# Shaping a minibinder for an ASCH protein

Our target is the ASC-1-like (ASCH) protein from Kitasatospora.

Target sequence: MTTDTQPHGRVLADEHLEQSARRSPPGSPGPAGTHDLHLLPAYYALVASGSKTVEVRTASPAKNLIRPGDRIDFRTDHHQPVSCEVIRVARYPDFAALVNAENPAAINPTTDRRGILAALRGIYPPTKEKLGALAIEIALLPERHSDR

Starting binder sequence: MKVRYLSGGFELKSKDKLSEEDLKKLIKAAPPHGDIVVQLENKKGKKYIIDALYYDKETKKVRILIIDEKTKEQIVIAGSEEQILKLINKILNQ

This is the structural model for those sequences.
């Protein structure tokens, strides 16, 4: 499976039959990180259409490295990644605090705050929620054609 | 080597290597977008975290994000369960 502030992610190559992406140096105002996040197909579609501009994750160690200006490649099965720039990252003590503070339409325009909270708690067990919750505001990047 | 699952309601006991059974337990414990937190400690006391694990049931491929807890260096690996198990154990025991 096929765009940093510090070196992020490298691929251990010696036994991979299928190498998914690697890295990229940023170019301009200083190194920005690149992150790889998997999305369920329905959420991937909302990001790809521009309808979903806030992603929610628990505040695990790798997710805590995401900074404004970084790039995220969102993946789902059998689709090209959708690249986004990170605009803002806000931390909350739990999903309820996040859902009450953020615009629900930016997270998922097909439901309301109650539906978003229920979906998040259906995905993450309470022990993951105890890490804290991150609201990650994203903007689609133009798809850049490479020679291959 | 010590292996601890820090969140997500799953705990691996201390072992010299992760087994195939351990990897299957991790695959089952990971939520649909793959976010998990499993602390691994090698025999020299160096700590790593599995911060994401995604399993594609159709291709039977696994993708894992490992972070060096101290340096924050990130390692993404992908492959069959067998390939992944070899790589994780190489990282943890060599």
């Amino acid at each position: 499976m096929t765009t940093d502030t510090q070196p992020h992610g490298r691929v251990l190559a010696d036994e991979h039959l299928e190498q998914s992406a690697r890295r990229s140096p940023p170019g301009s105002p200083g190194p920005a990180g690149t992150h790889d996040l998997h999305l369920l197909p329905a959420y991937y579609a909302l990001v790809a259409s521009g309808s979903k501009t806030v992603e929610v994750r628990t505040a695990s160690p790798a997710k805590n490295l995401i900074r404004p200006g970084d790039r995220i490649d969102f993946r789902t099965d059998h689709h090209q990644p959708v690249s986004c720039e990170v605009i803002r990252v806000a931390r909350y003590p739990d999903f309820a605090a996040l859902v009450n503070a953020e615009n629900p339409a930016a997270i998922n325009p097909t439901t309301d705050r109650r539906g978003i909270l229920a979906a998040l708690r259906g995905i993450y067990p309470p022990t993951k929620e105890k890490l804290g919750a991150l609201a990650i505001e994203i903007a689609l990047l133009p798809e850049r054609h490479s020679d291959r | 080597m010590k292996v601890r699952y820090l969140s997500g309601g799953f705990e691996l006991k201390s072992k010299d290597k992760l087994s195939e059974e351990d990897l299957k337990k991790l695959i089952k414990a990971a939520p649909p977008h793959g976010d998990i937190v499993v602390q691994l400690e090698n025999k020299k006391g160096k700590k790593y975290i599995i911060d994401a694990l995604y399993y594609d049931k159709e291709t039977k491929k696994v993708r894992i994000l490992i972070i060096d807890e101290k340096t924050k260096e990130q390692i993404v690996i992908a492959g069959s369960e067998e390939q992944i198990l070899k790589l994780i154990n190489k990282i943890l025991n060599q």

Every structure here is a computer model, and every effect on binding is predicted from those models rather than measured.

## 1. Y54->M

If we give the binder Y54->M, it will likely bind the target worse. The tyrosine, on strand 4, rests against target H38 and D77 and hydrogen bonds to D77. With methionine, the binder cannot be placed reliably on the target, so we have no new contacts to compare. We can only suspect that a flexible chain stands in poorly for the ring. The starting design remains our best so far, the incumbent.

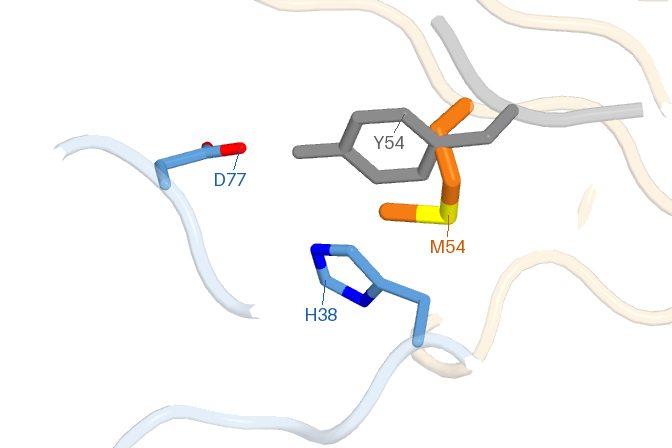
Y54->M beside target H38 and D77, with the old side chain in gray, the new one in orange and target residues in blue. These views use one predicted model apiece and draw its polar contacts as dashes; some don't hold up in repeat predictions, and the text doesn't count them.

## 2. I77->R

We assess the I77->R variant, and it is predicted to bind more strongly than the incumbent. On strand 6, isoleucine has no lasting contact with the target. Arginine lies against target L17 and Q19 as the binder repositions. Its long stem and polar tip plausibly suit this pairing of a greasy residue and a polar one. We carry R77 forward.

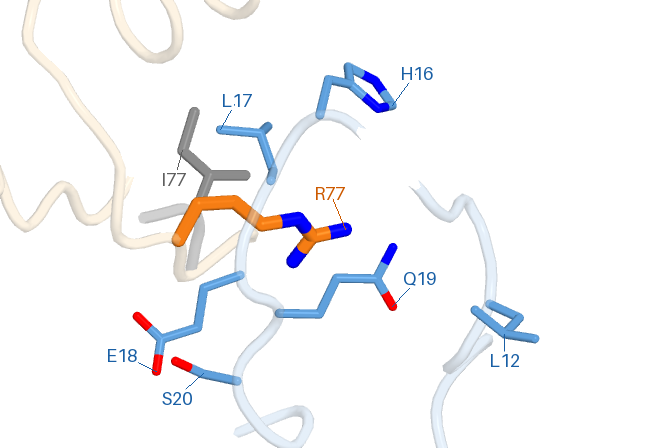
I77->R with target L12 and the stretch from H16 to S20.

## 3. E58->Y

E58->Y renders the binder more potent at binding, by prediction. This loop glutamate hydrogen bonds to target H78 in the starting design, but has no steady partner in the incumbent. Tyrosine settles against H78, which suggests that a ring suits that histidine better.

The binder also moves: its H33 gains a backbone hydrogen bond to target H38, while its Y54 loses the hydrogen bond to target D77. We keep Y58.

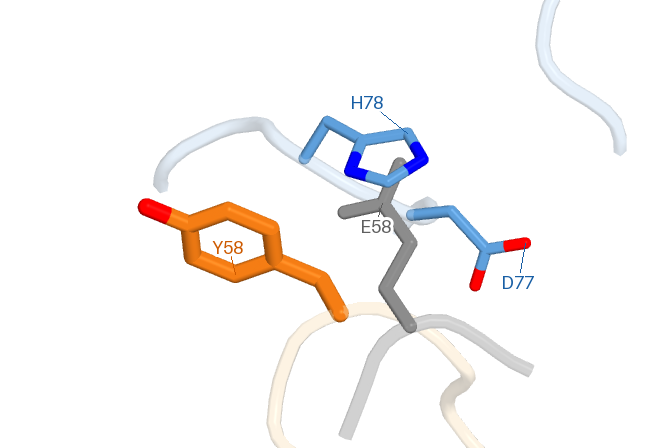
E58->Y next to target D77 and H78.

## 4. V76->L

Given V76->L, the binder will likely bind much as before. The strand 6 valine only grazes target E18, Q19, S20 and D36, whereas leucine leans on D36. In the adjusted pose, binder Y58 reaches target D77, but binder P31 leaves target I123 and binder H33 loses its backbone bond to target H38. Gains and losses may simply cancel, and V76 stays.

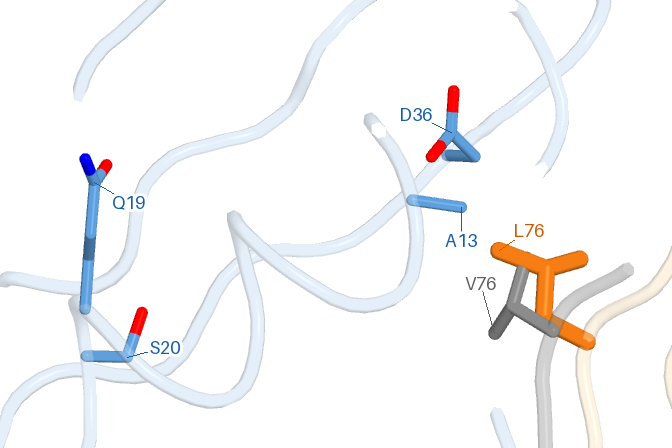
V76->L among target A13, Q19, S20 and D36.

## 5. L65->W

When we assess L65->W, the computed binding is far weaker than the incumbent's. The binder's leucine, on strand 5, sits against target A62. Tryptophan meets target H35 and D36 instead. Although binder Y58 picks up target D77, binder P32 comes off target L40, and the backbone bond from binder H33 to target H38 disappears. The bulky indole probably cannot fit where leucine does, and disturbs the loop's contacts as well. We retain leucine.

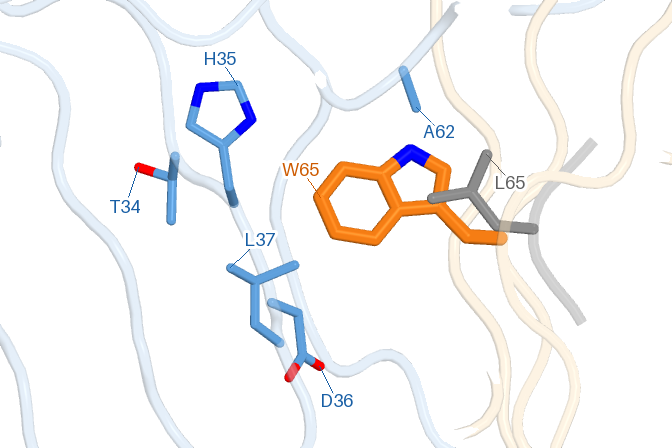
L65->W with target A62 and residues T34 to L37.

## 6. H33->Q

H33->Q is expected to make the binder more potent at binding. The loop histidine touches target I123 and Y124, hydrogen bonds to Y124 and makes that backbone bond to H38. Glutamine instead lies along target H38, L39 and L40 and hydrogen bonds to the backbone of L40. As the binder resettles, its D35 comes against target Y124.

A flexible amide is a natural partner for exposed backbone, which may explain the gain. Q33 joins the incumbent.

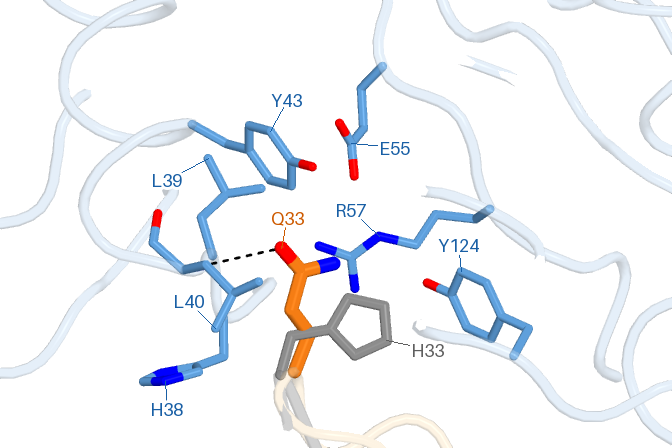
H33->Q surrounded by target H38, L39, L40, Y43, E55, R57 and Y124.

## 7. S7->L

If the binder receives S7->L, it will likely bind no differently. The loop serine contacts target K128 and makes a backbone hydrogen bond to T127. With leucine the pose changes, and the K128 contact survives without that bond. The added hydrocarbon finds no new partner, so we have nothing to show for it, and S7 remains.

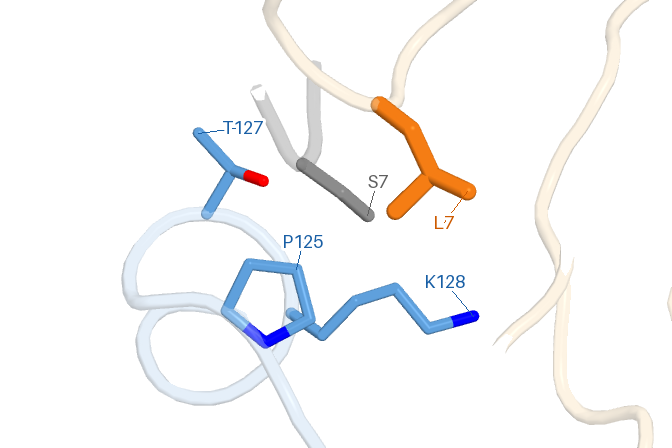
S7->L near target P125, T127 and K128.

## 8. Q74->V

This step assesses Q74->V, and the variant is modelled to bind about as strongly as the incumbent. On strand 6, glutamine just brushes target A62 and L65. In a different pose, valine meets target R23 and binder R77 gains contact with target L17. These extra contacts do not explain the tie. We stay with Q74.

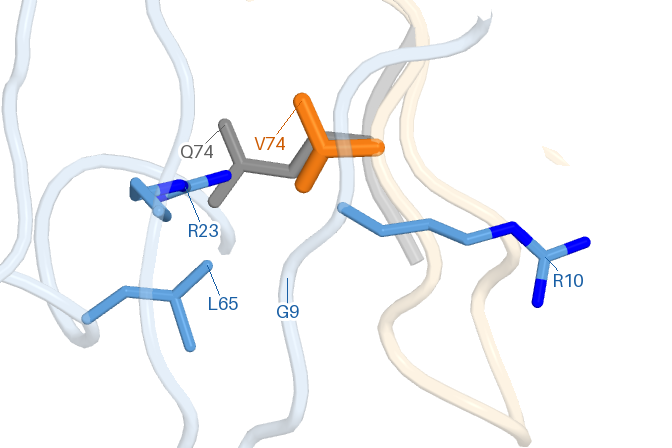
Q74->V with target G9, R10, R23 and L65, the old binder overlaid on the new pose.

## 9. Y54->S

Y54->S leaves the binder less potent in predicted binding. By now the tyrosine simply rests on target H38, without its original hydrogen bond. Serine hardly reaches H38, and the binder shifts.

Recall that methionine also fares worse here. Neither a hydrophobic chain nor a small hydroxyl replaces tyrosine, so we infer that its broad aromatic face matters. Y54 stays.

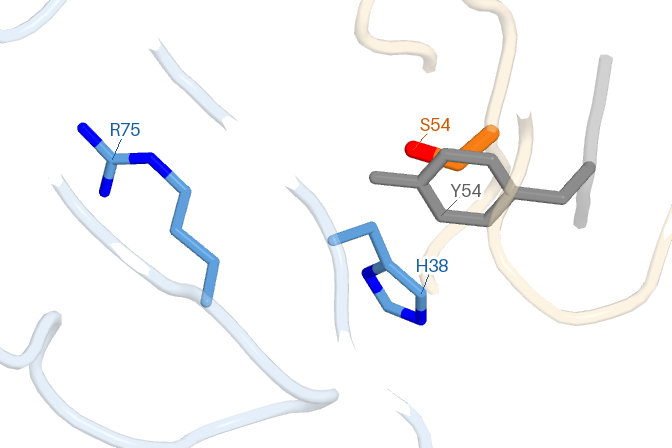
Y54->S beside target H38 and R75.

## 10. V37->L

With V37->L, the binder will likely bind the target better. This loop valine touches target K128, while the longer leucine reaches target L131, a good hydrophobic match.

The pose adjusts too. Binder D35 and I36 gain backbone hydrogen bonds to target K128, and binder Q74 settles on target L65, though binder D51 loses a backbone bond to target K63. The benefit may come from both the leucine pairing and the reseated loop. We carry L37 forward.

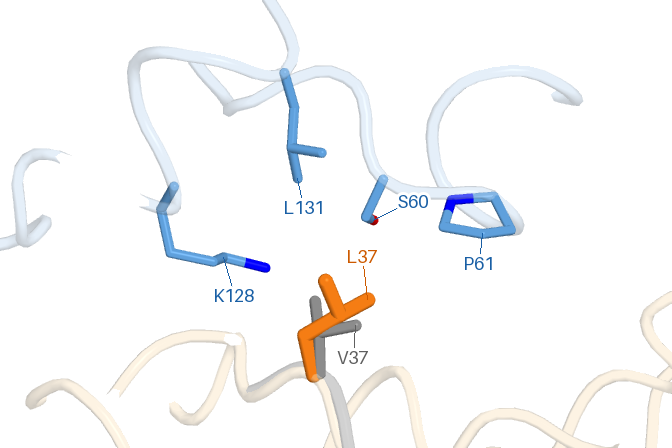
V37->L with target S60, P61, K128 and L131, the old binder overlaid on the new pose.

## 11. K90->L

For the K90->L variant, predicted binding is about as strong as the incumbent's. The lysine, on helix 2, touches target A13, and leucine holds no consistent contact. The binder moves, and its R77 and Q83 both let go of target L17. Since this costs little, those particular contacts may bear little load. K90 is retained.

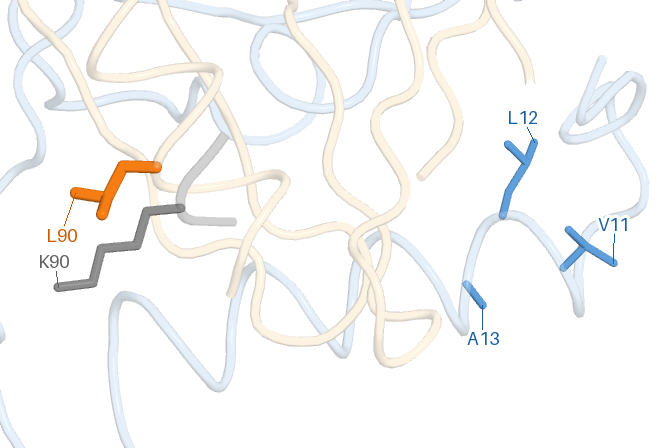
K90->L near target V11, L12 and A13.

## 12. I67->M

I67->M makes the binder neither more nor less potent in modelled binding. On strand 5, both side chains cover target P61 and A62, so either hydrophobic shape seems acceptable.

Around them, a change of pose trades contacts. Binder L37 meets target P61, binder D56 meets target D77, and binder D51 regains its backbone bond to target K63. Meanwhile binder P32, I36 and Q74 lose their respective links to target L40, K128 and L65. We keep I67.

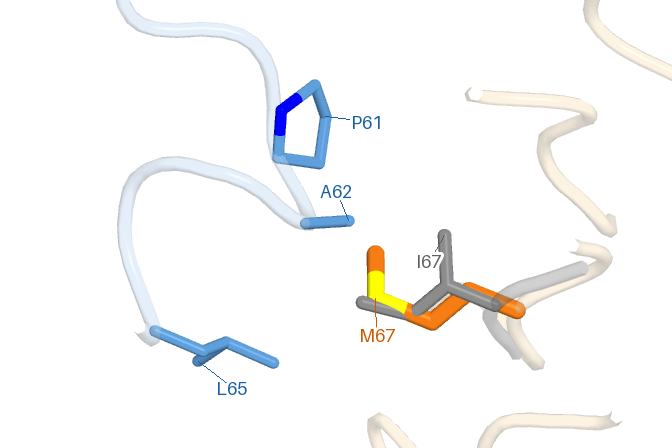
I67->M facing target P61, A62 and L65.

## 13. G8->H

If we introduce G8->H, binding will likely stay about the same. The loop glycine only skims target T127, and histidine does no more, despite some movement of the binder. There appears to be room for a side chain here, but little for this one to grip. The incumbent keeps G8.

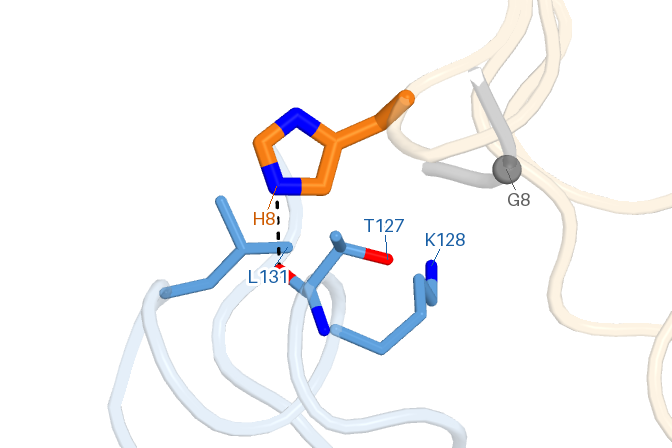
G8->H with target T127, K128 and L131, the old binder overlaid on the new pose.

## 14. Q83->S

Assessing Q83->S, we find predicted binding on a par with the incumbent's. The helix 2 glutamine lies against target L17, and the shorter serine has no stable contact. As in step 11, this touch on L17 looks dispensable. The mutation is not carried forward.

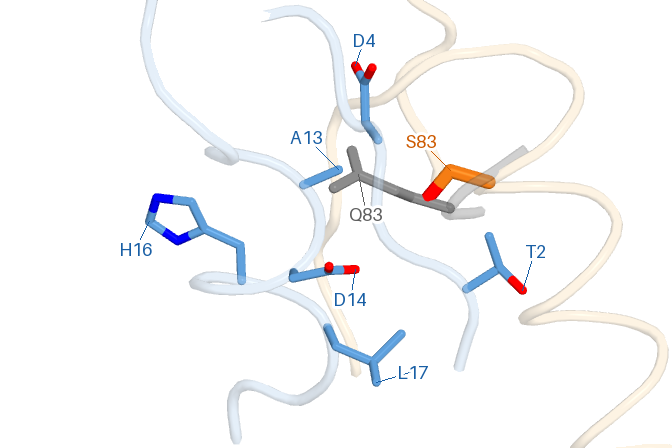
Q83->S with target T2, D4, A13, D14, H16 and L17.

## 15. E73->K

E73->K renders the binder neither stronger nor weaker, as computed. Neither side chain at this strand 6 position engages the target steadily, which probably explains why reversing the charge matters so little. The binder moves and its R77 loses target L17, again without evident cost. E73 stays.

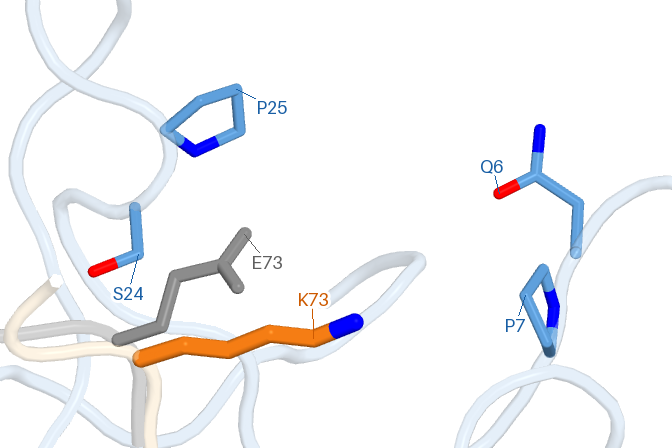
E73->K with target Q6, P7, S24 and P25.

## What this target wants from a binder

The best design in the series carries I77->R + E58->Y + H33->Q + V37->L. It is predicted to bind far better than the start, and its interface is modelled with confidence.

Final binder sequence: MKVRYLSGGFELKSKDKLSEEDLKKLIKAAPPQGDILVQLENKKGKKYIIDALYYDKYTKKVRILIIDEKTKEQIVRAGSEEQILKLINKILNQ

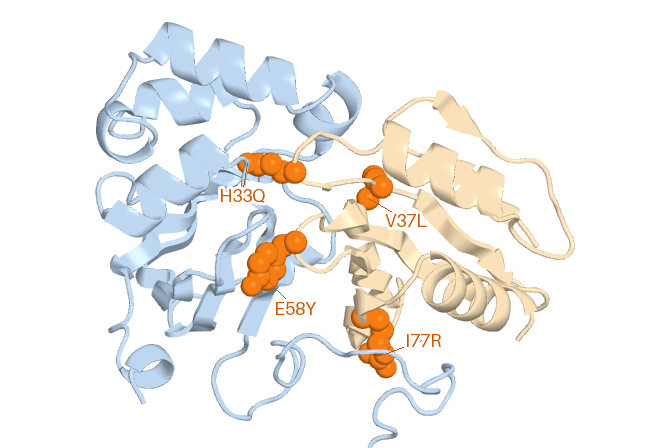
The whole final complex, with the target in pale blue, the binder in pale orange and side chains that differ from the start as orange spheres.

So what do the predictions favor? They favor aromatic rings at binder positions 54 and 58, with one tyrosine against target H38 and the other against target D77 and H78. They favor glutamine at 33, bonding to the backbone of target L40, and leucine at 37, long enough to reach target L131. At binder 77 they prefer arginine, lying along target L17 and Q19, although its L17 contact seems expendable.

Binder L65 and I67 supply medium-sized hydrophobic side chains for the patch at target P61 and A62. Two binder aspartates provide a polar network: D35 forms salt bridges with target R57 and K63 and hydrogen bonds to Y124, while D51 pairs with target K63 and bonds to S60 and the backbone of A62. Neither aspartate is varied, so their importance rests on modelled contacts alone. Also untested are the like charges that sit close together, binder D56 by target D77 and binder R63 by target R75.

The mutations tried at binder positions 7, 8, 67, 73, 74, 76, 83 and 90 make little predicted difference, even when contacts come and go. What the predictions advise against is trading the ring at 54 for methionine or serine and, above all, putting a bulky tryptophan at binder position 65.